# Antibody substitutions at the helical face of an antitoxin protein

The surface covered by this antibody Fv is mostly helical, with aliphatic side chains lying among polar and positively charged ones. It belongs to an antitoxin Xre-like helix-turn-helix domain-containing protein from Gammaproteobacteria.

Target sequence: MVIAQEHSLPSENAKHMIGLRAAVTILEHWKANRNQIQQVLRISRATLLRTKGEATASRLDCDQLERISIVLNIHATMRTLFKNPANVYGFMGRPNGNEFFNGRAPLDVISHGSMLTLVETYRRINRLRNGLW

Starting design: VH: QVQLVQSGAEVKKPGASVKVSCKAFGYTFTSDNIHWVRQAPGQGLEWVGWIDPKSGNTNYAQKFQGRVTMTRDTSISTAYMELSRLRSDDTAVYYCARGSRLFPVLTDLDYWGQGTMVTVSS VL: DIQMTQSPSSVSASVGDRVTIACRASQSIFDLVNWYQQRPGKAPQLLIYATNHLESGVPSRFSGSGSGTDFTLTINSLQPEDFATYYCQQSGIPTLTFGGGTKLEIK

Co-folded model of the target and the binder:
């Protein structure tokens, strides 16, 4: 038998909304504008607005859930790397000399909405945790 | 119905190692992480680490870094925690618990094993 | 690392009482905490997730609230089965951190 997760339970939809709000909050701390948030997470304007209201649940597809997960994991890596809140929240918005970012801010790089670029950004940042920048 | 079943109690001498197992039932083993939490007698809960059963990636509390190894065997839906160079203050009940793989930074531990008592005495 | 300070460490109360348990995080980005109940000799059980969401099967006399770094668990009209130890927990990123626990005893 197959994938019960495609028929999410009410509690799963609540957990999806919790994750979505967390990712939106993180992106706002990175100083992402509404268009950037929508592109990174591949969510509609209506879905973004629902995160600001009283909605208790959201139905998200697998791609959107993975994007949320990556944003959360990037932030977790920042918290591992830095004690100073200015660096924790500011890293993604600052121009970055690493060859992959090539002087662009990592936030700007991921804001074009490519899943491949989002994943690669996370992989590069995660290498810092292991000292392999 | 989700269930985590752990291996039985262990008595060890200082300096030895112990390996505790945690077998998962009632869900897709690779869909969620397995956390290990210990509780010394009369004490609170102390997080040891987690393993992502899909990738095998781990994350350990700094206190246990270098002494703990978490592994899994996906063919039998079983996670393992091995703690080496045991000391008397490692005496505790060791629990496995299921946590979110997708959103690990928001982890709640929704299902717990029954616990495995590990006693370290000379 | 996030530190979780839980208070009180123990409380005596009678059936029917209202009990409030506090949890303070040294920092929090998500304004989220989880609460667990542990009865003597048993594994902990998830009670509340994401600050104020009751886990399936948890009686409505339990409630959670809080934001920022300050969180509370409230038990209205205490029942005999509620005498247990309660733990708060937050993601320490990438770690998990538990509060020290609050033992709720019958008066």
């Amino acid at each position: 038998m197959v994938i019960a997760q495609e028929h999410s339970l009410p509690s799963e939809n609540a957990k999806h909304m919790i994750g979505l709000r967390a990712a939106v909050t993180i992106l706002e701390h990175w100083k992402a504008n509404r268009n950037q948030i929508q592109q990174v997470l591949r969510i509609s304007r209506a879905t973004l607005l629902r995160t600001k209201g009283e909605a208790t649940a959201s139905r998200l597809d697998c791609d959107q859930l993975e994007r949320i997960s990556i944003v959360l994991n990037i932030h977790a890596t920042m918290r591992t790397l830095f004690k100073n809140p200015a660096n924790v929240y500011g890293f993604m918005g600052r121009p970055n000399g690493n060859e992959f970012f090539n002087g662009r801010a990592p936030l700007d790089v991921i804001s074009h909405g490519s899943m491949l670029t989002l994943v690669e950004t996370y992989r590069r940042i995660n290498r810092l945790r292991n000292g392999l920048w | 119905q989700v269930q985590l079943v752990q291996s039985g109690a262990e008595v060890k001498k200082p300096g030895a190692s112990v390996k505790v197992s945690c077998k998962a039932f009632g869900y897709t083993f690779t869909s969620d992480n397995i956390h290990w939490v210990r509780q010394a007698p009369g004490q609170g809960l102390e997080w040891v680490g987690w393993i992502d059963p899909k990738s095998g990636n781990t994350n350990y509390a700094q206190k246990f870094q270098g002494r703990v190894t978490m592994t899994r065997d996906t063919s039998i839906s079983t996670a393992y925690m091995e703690l080496s160079r045991l000391r008397s203050d490692d005496t505790a009940v060791y629990y496995c618990a299921r946590g979110s793989r997708l959103f690990p930074v928001l982890t709640d531990l929704d299902y717990w094993g029954q616990g495995t008592m590990v006693t370290v005495s000379s | 690392d996030i530190q979780m300070t839980q208070s009180p460490s123990s409380v005596s109360a009678s059936v029917g009482d209202r009990v409030t348990i506090a949890c303070r995080a040294s920092q929090s980005i998500f304004d989220l905490v989880n609460w667990y109940q542990q009865r003597p000799g048993k594994a902990p059980q998830l009670l509340i997730y994401a600050t104020n969401h009751l886990e399936s099967g948890v009686p409505s006399r339990f409630s959670g609230s809080g934001s920022g770094t300050d969180f509370t668990l409230t038990i209205n009209s205490l029942q005999p089965e509620d005498f247990a130890t309660y733990y708060c927990q937050q993601s320490g990123i990438p770690t998990l951190t538990f509060g020290g626990g609050t033992k709720l005893e019958i008066k």

All structures and binding outcomes here are computational predictions, untested by experiment. H: and L: mark the binder's heavy and light chains, and target residues have no prefix. Numbering is sequential along each chain. The baseline is the best design so far.

## Design 1: H:Leu106→Tyr

Problem: What happens when this CDR-H3 leucine becomes aromatic?

Solution: H:Leu106→Tyr is predicted to be harmful. Leucine rests against target Leu72, whereas tyrosine cannot be placed reliably. Its larger, hydroxyl-bearing ring may fit this nonpolar spot poorly.

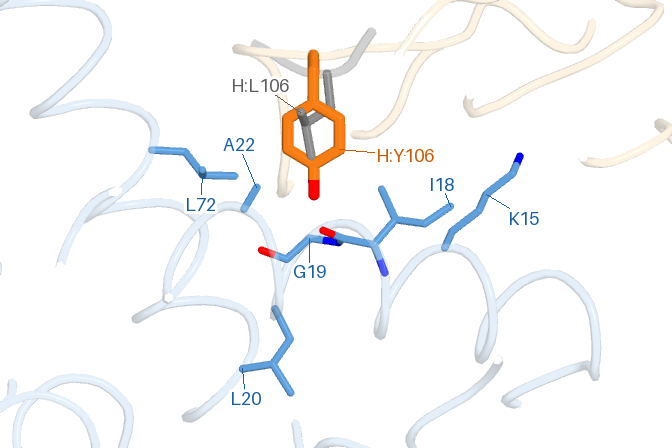
H:Leu106→Tyr, with the old side chain gray, the new one orange, and target residues including Ile18, Ala22 and Leu72 blue. Throughout, dashed lines are the polar contacts of just the one model drawn; the text counts only contacts that most of the models share.

## Design 2: H:Leu106→His

Problem: How does histidine fare at the same position?

Solution: With H:Leu106→His, predicted affinity falls sharply. Its placement is uncertain too. Histidine is smaller than tyrosine, so polarity or ring shape may matter more than bulk beside Leu72. Leucine stays.

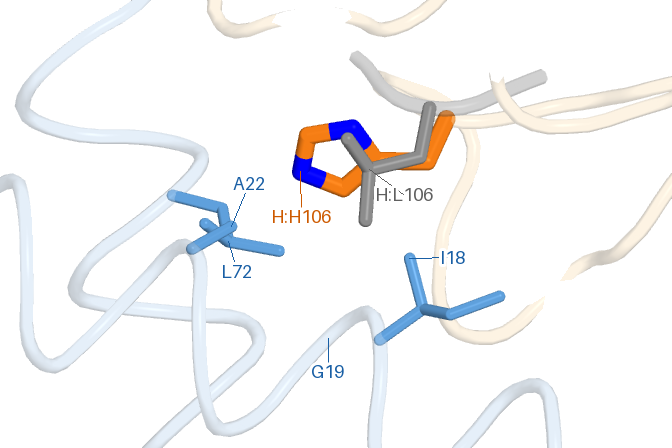
H:Leu106→His with target Ile18, Gly19, Ala22 and Leu72.

## Design 3: H:Phe103→Arg

Problem: What follows from exchanging this CDR-H3 ring for a positive charge?

Solution: H:Phe103→Arg is computed to be unfavorable. Phenylalanine nestles among Gly19, Leu65, Ile68, Ser69 and Leu72. Arginine has no dependable modelled position, but this largely nonpolar patch would probably offer its charge little compensation for leaving water.

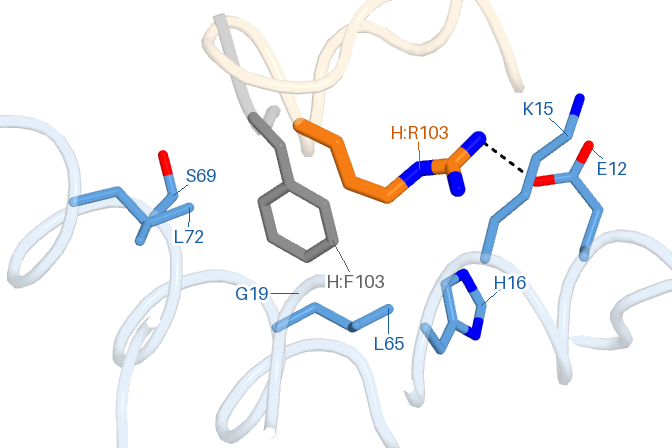
H:Phe103→Arg with target residues including Gly19, Leu65, Ser69 and Leu72.

## Design 4: L:Ala50→Leu

Problem: How does a larger aliphatic side chain in CDR-L2 affect binding?

Solution: Computed binding goes down steeply with L:Ala50→Leu. Alanine's methyl group meets Ile18. Branched leucine might crowd that contact, although the resulting structure is too uncertain to show this.

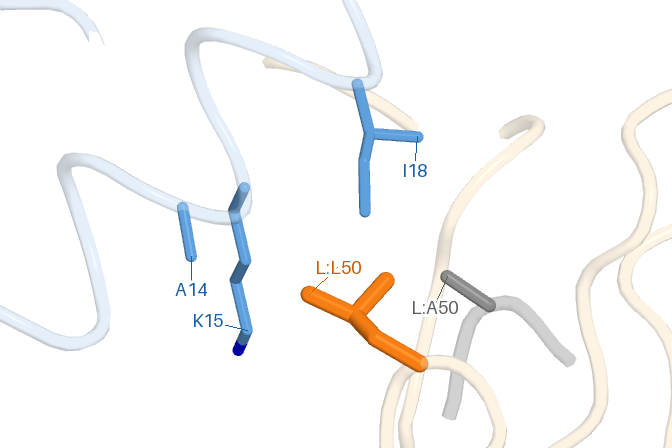
L:Ala50→Leu with target Ala14, Lys15 and Ile18.

## Design 5: L:Ala50→Phe

Problem: What does an aromatic ring do there?

Solution: L:Ala50→Phe is predicted to be harmless, with no clear gain. The ring keeps the Ile18 contact and reaches Lys15. Size alone therefore cannot explain leucine's result, and perhaps a flat ring fits where a branched chain cannot. The baseline keeps alanine.

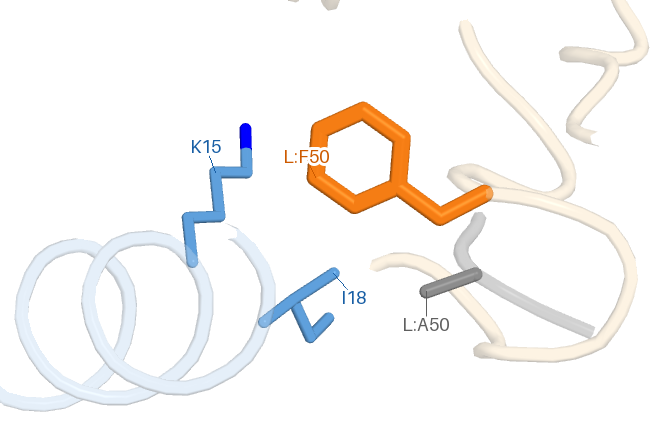
L:Ala50→Phe with target Lys15 and Ile18.

## Design 6: L:Leu32→Ile

Problem: Does moving a side-chain branch in CDR-L1 matter?

Solution: L:Leu32→Ile leaves predicted affinity about the same. A glancing contact with Ile18 becomes fuller. Elsewhere, L:Phe30 meets Thr25, L:Pro94 meets Ala76, and the L:Gly92 backbone hydrogen-bonds to Arg79. These additions bring no evident advantage, and leucine remains.

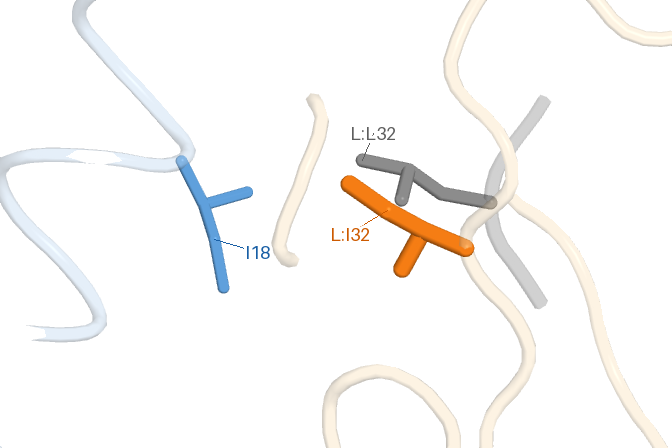
L:Leu32→Ile with target Ile18.

## Design 7: L:Ile93→Glu

Problem: What is the effect of a negative charge in CDR-L3?

Solution: L:Ile93→Glu is computed to be roughly neutral. Isoleucine touches Ala76, while glutamate makes no lasting contact with the target. This suggests that isoleucine contributes little in this baseline. Glutamate is not carried forward.

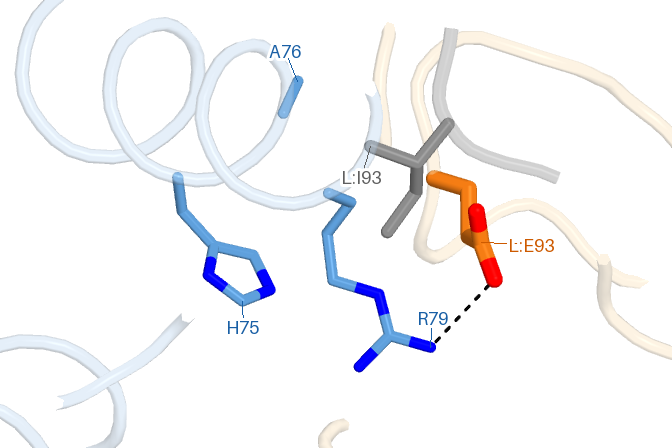
L:Ile93→Glu with target His75, Ala76 and Arg79.

## Design 8: L:Phe30→Leu

Problem: How does leucine compare with this CDR-L1 phenylalanine?

Solution: Predicted affinity rises with L:Phe30→Leu, which enters the baseline. Phenylalanine lies against Ala22, Ile26 and Leu72, whereas leucine only grazes Ile26, Leu72 and His75. Lighter contact does not itself explain the gain. Possibly the smaller side chain lets the surrounding loop settle more comfortably.

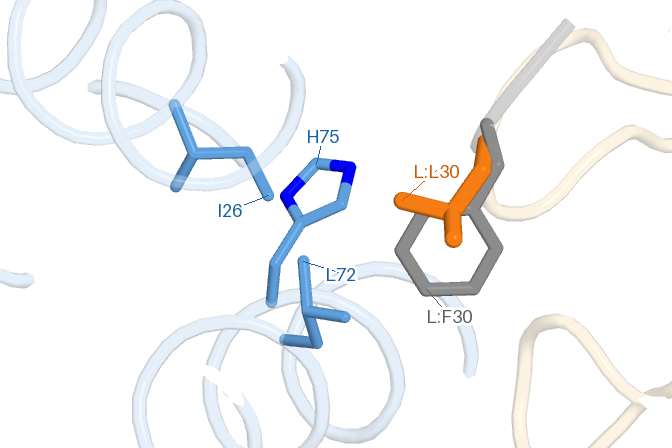
L:Phe30→Leu with target Ile26, Leu72 and His75, the old binder overlaid on the new pose.

## Design 9: L:Pro94→Asn

Problem: What comes of replacing the proline in CDR-L3?

Solution: L:Pro94→Asn is predicted to be helpful and joins the baseline. Neither residue touches the target consistently, so direct contacts offer no explanation. Proline restricts the backbone, and removing it may let neighboring residues sit better.

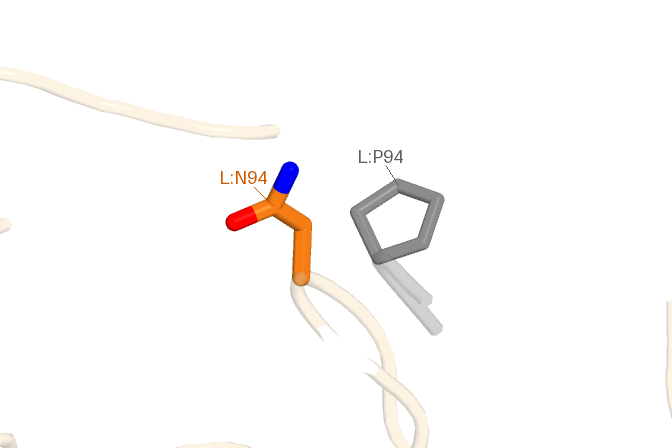
L:Pro94→Asn, with no target residue close enough to draw.

## Design 10: H:Phe103→Asn

Problem: How does a small amide perform in place of this CDR-H3 ring?

Solution: Predicted affinity is much lower with H:Phe103→Asn. Asparagine still meets Ser69 and Leu72 but gives up Gly19, Leu65 and Ile68. It is probably too short and polar to cover the patch.

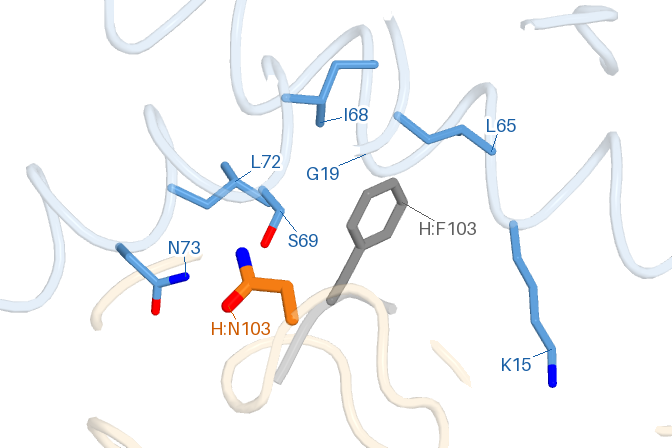
H:Phe103→Asn with target residues including Gly19, Leu65, Ile68, Ser69 and Leu72.

## Design 11: H:Phe103→Tyr

Problem: What if the ring gains a hydroxyl group?

Solution: H:Phe103→Tyr is computed to be strongly unfavorable. Tyrosine retains Gly19, Ile68 and Ser69 and reaches His16, but loses Leu65 and Leu72. Accommodating the hydroxyl may draw the ring away from those leucines or bury a polar group without a partner.

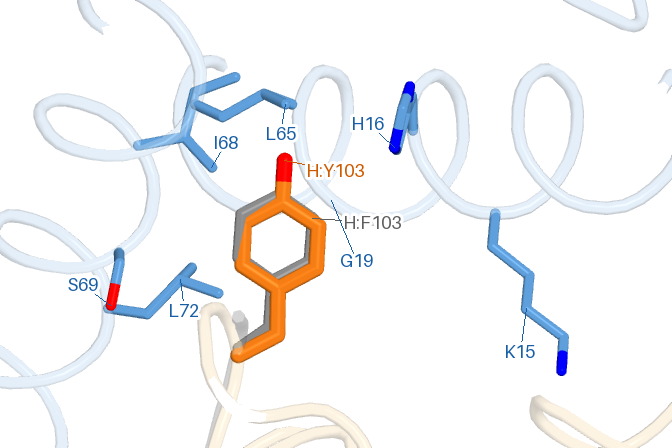
H:Phe103→Tyr with target residues including His16, Leu65, Ile68 and Leu72.

## Design 12: L:Ile93→Trp

Problem: How does this CDR-L3 position respond to tryptophan?

Solution: With L:Ile93→Trp, computed binding goes down markedly. Tryptophan keeps Ala76 and adds Arg129, while H:Asp110 gains a salt bridge to Lys15. These contacts do not account for the loss, though the bulky, rigid ring may strain the fit.

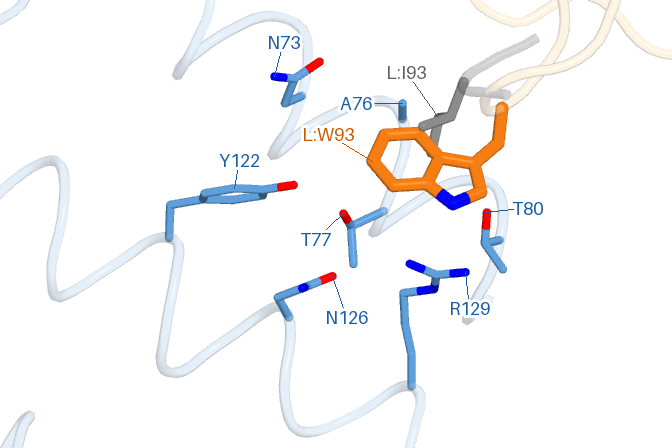
L:Ile93→Trp with target residues including Asn73, Ala76 and Arg129, the old binder overlaid on the new pose.

## Design 13: L:Ile29→Tyr

Problem: What happens when this CDR-L1 isoleucine becomes tyrosine?

Solution: L:Ile29→Tyr is predicted to be very harmful. In the current baseline, isoleucine leans on Ala76 and Arg79 and hydrogen-bonds through its backbone to His75. Tyrosine touches His75 and Arg79 but loses that bond and Ala76. The binder shifts: L:Leu32 gains Ile18, H:Phe103 leaves Leu65, and the L:Ser28 backbone loses its hydrogen bond to Arg79. The larger ring seems to disturb the seating of both chains.

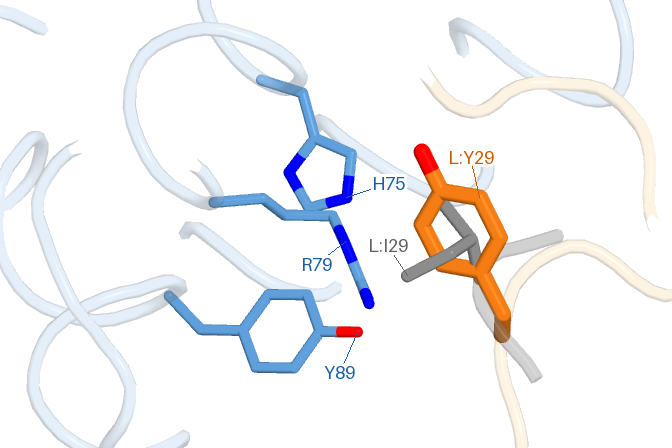
L:Ile29→Tyr with target His75, Arg79 and Tyr89, the old binder overlaid on the new pose.

## Design 14: L:Ile29→Asn

Problem: How does a compact polar residue fare there?

Solution: Predicted affinity falls with L:Ile29→Asn. Asparagine only brushes His75 and Arg79, losing the backbone bond and Ala76. L:Leu30 settles against Ile26 and His75, and H:Asp110 pairs with Lys15, apparently without making up the difference. Isoleucine stays, and its shape may be what positions the backbone for bonding.

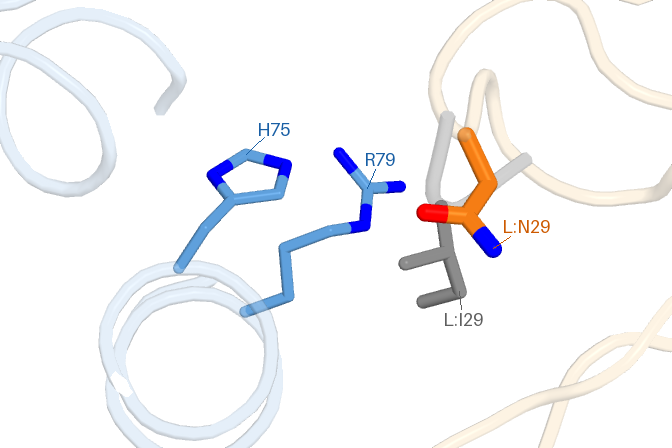
L:Ile29→Asn with target His75 and Arg79, the old binder overlaid on the new pose.

## Design 15: L:Ile93→Leu

Problem: What does exchanging this CDR-L3 isoleucine for its isomer do?

Solution: L:Ile93→Leu is computed to be favorable and is carried forward. Leucine keeps Ala76 and extends to Asn73 and Arg129, while H:Leu106 gains Ile18. Branching farther from the backbone may suit this surface. Tryptophan also reaches Arg129, so that contact alone is unlikely to be the reason.

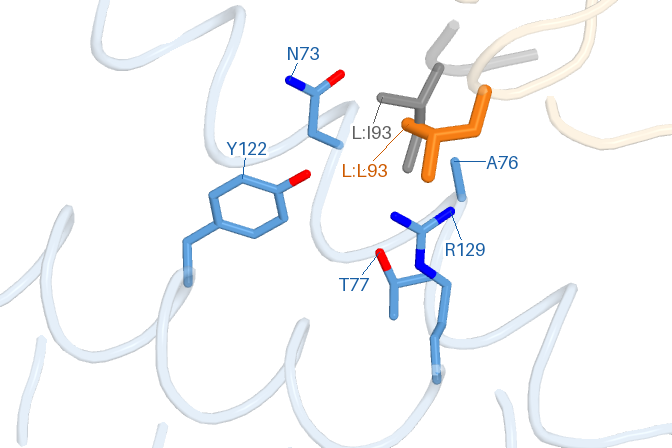
L:Ile93→Leu with target Asn73, Ala76, Thr77, Tyr122 and Arg129.

## Design 16: L:Asn52→Ser

Problem: Does shortening a polar side chain in CDR-L2 matter?

Solution: Computed binding holds about steady with L:Asn52→Ser. Neither residue engages the target persistently, which is consistent with the lack of effect. Asparagine remains.

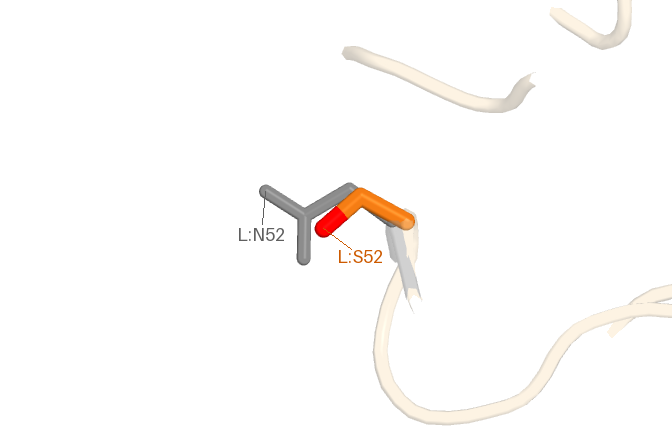
L:Asn52→Ser, with no target residue close enough to draw.

## Design 17: H:Phe103→Leu

Problem: How does an aliphatic side chain compare with this CDR-H3 ring?

Solution: Predicted affinity is lower with H:Phe103→Leu. Leucine preserves the baseline's contacts with His16, Ile68 and Ser69 but loses Gly19 and Leu72, while H:Asp110 gains a salt bridge to Lys15. The ring's breadth appears to matter along with its hydrophobicity, and phenylalanine stays.

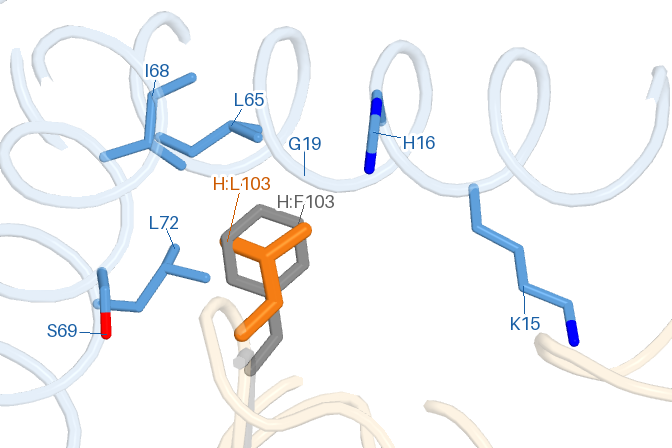
H:Phe103→Leu with target residues including His16, Gly19, Ile68, Ser69 and Leu72.

## What the target wants from a binder

The best design combines L:Phe30→Leu, L:Pro94→Asn and L:Ile93→Leu. Its predicted affinity is far higher than that of the start, and its interface is modelled with confidence.

Final design: VH: QVQLVQSGAEVKKPGASVKVSCKAFGYTFTSDNIHWVRQAPGQGLEWVGWIDPKSGNTNYAQKFQGRVTMTRDTSISTAYMELSRLRSDDTAVYYCARGSRLFPVLTDLDYWGQGTMVTVSS VL: DIQMTQSPSSVSASVGDRVTIACRASQSILDLVNWYQQRPGKAPQLLIYATNHLESGVPSRFSGSGSGTDFTLTINSLQPEDFATYYCQQSGLNTLTFGGGTKLEIK

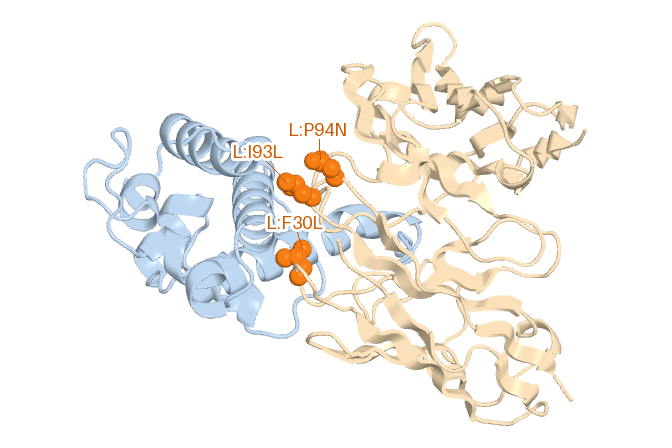
The final complex, with the target pale blue, the binder pale orange, and side chains that differ from the start as orange spheres.

The predictions favor closely fitted nonpolar side chains. In the heavy chain, these are H:Phe103, spanning His16, Gly19, Ile68, Ser69 and Leu72, and H:Leu106, against Ile18 and Leu72. In the light chain, they are L:Ile29, beside Ala76 and Arg79 with its backbone bonded to His75, and L:Leu93, against Asn73, Ala76 and Arg129. L:Leu30 is preferred to phenylalanine and L:Asn94 to proline, despite little direct contact.

Other modelled contacts are untested by substitution. H:Leu102 meets Leu65, H:Val105 meets Leu72, and L:Tyr49 and L:His53 lie against Ile18. H:Asp108 forms a salt bridge with Lys15, and the backbones of H:Leu102 and L:Ser28 bond to Ser69 and Arg79, respectively.

The predictions argue against polar, charged or smaller replacements for H:Phe103, polar rings in place of H:Leu106, tyrosine or asparagine in place of L:Ile29, tryptophan at L:93 and leucine at L:50. Overall, they favor matching the shape and polarity of each patch over simply adding contacts.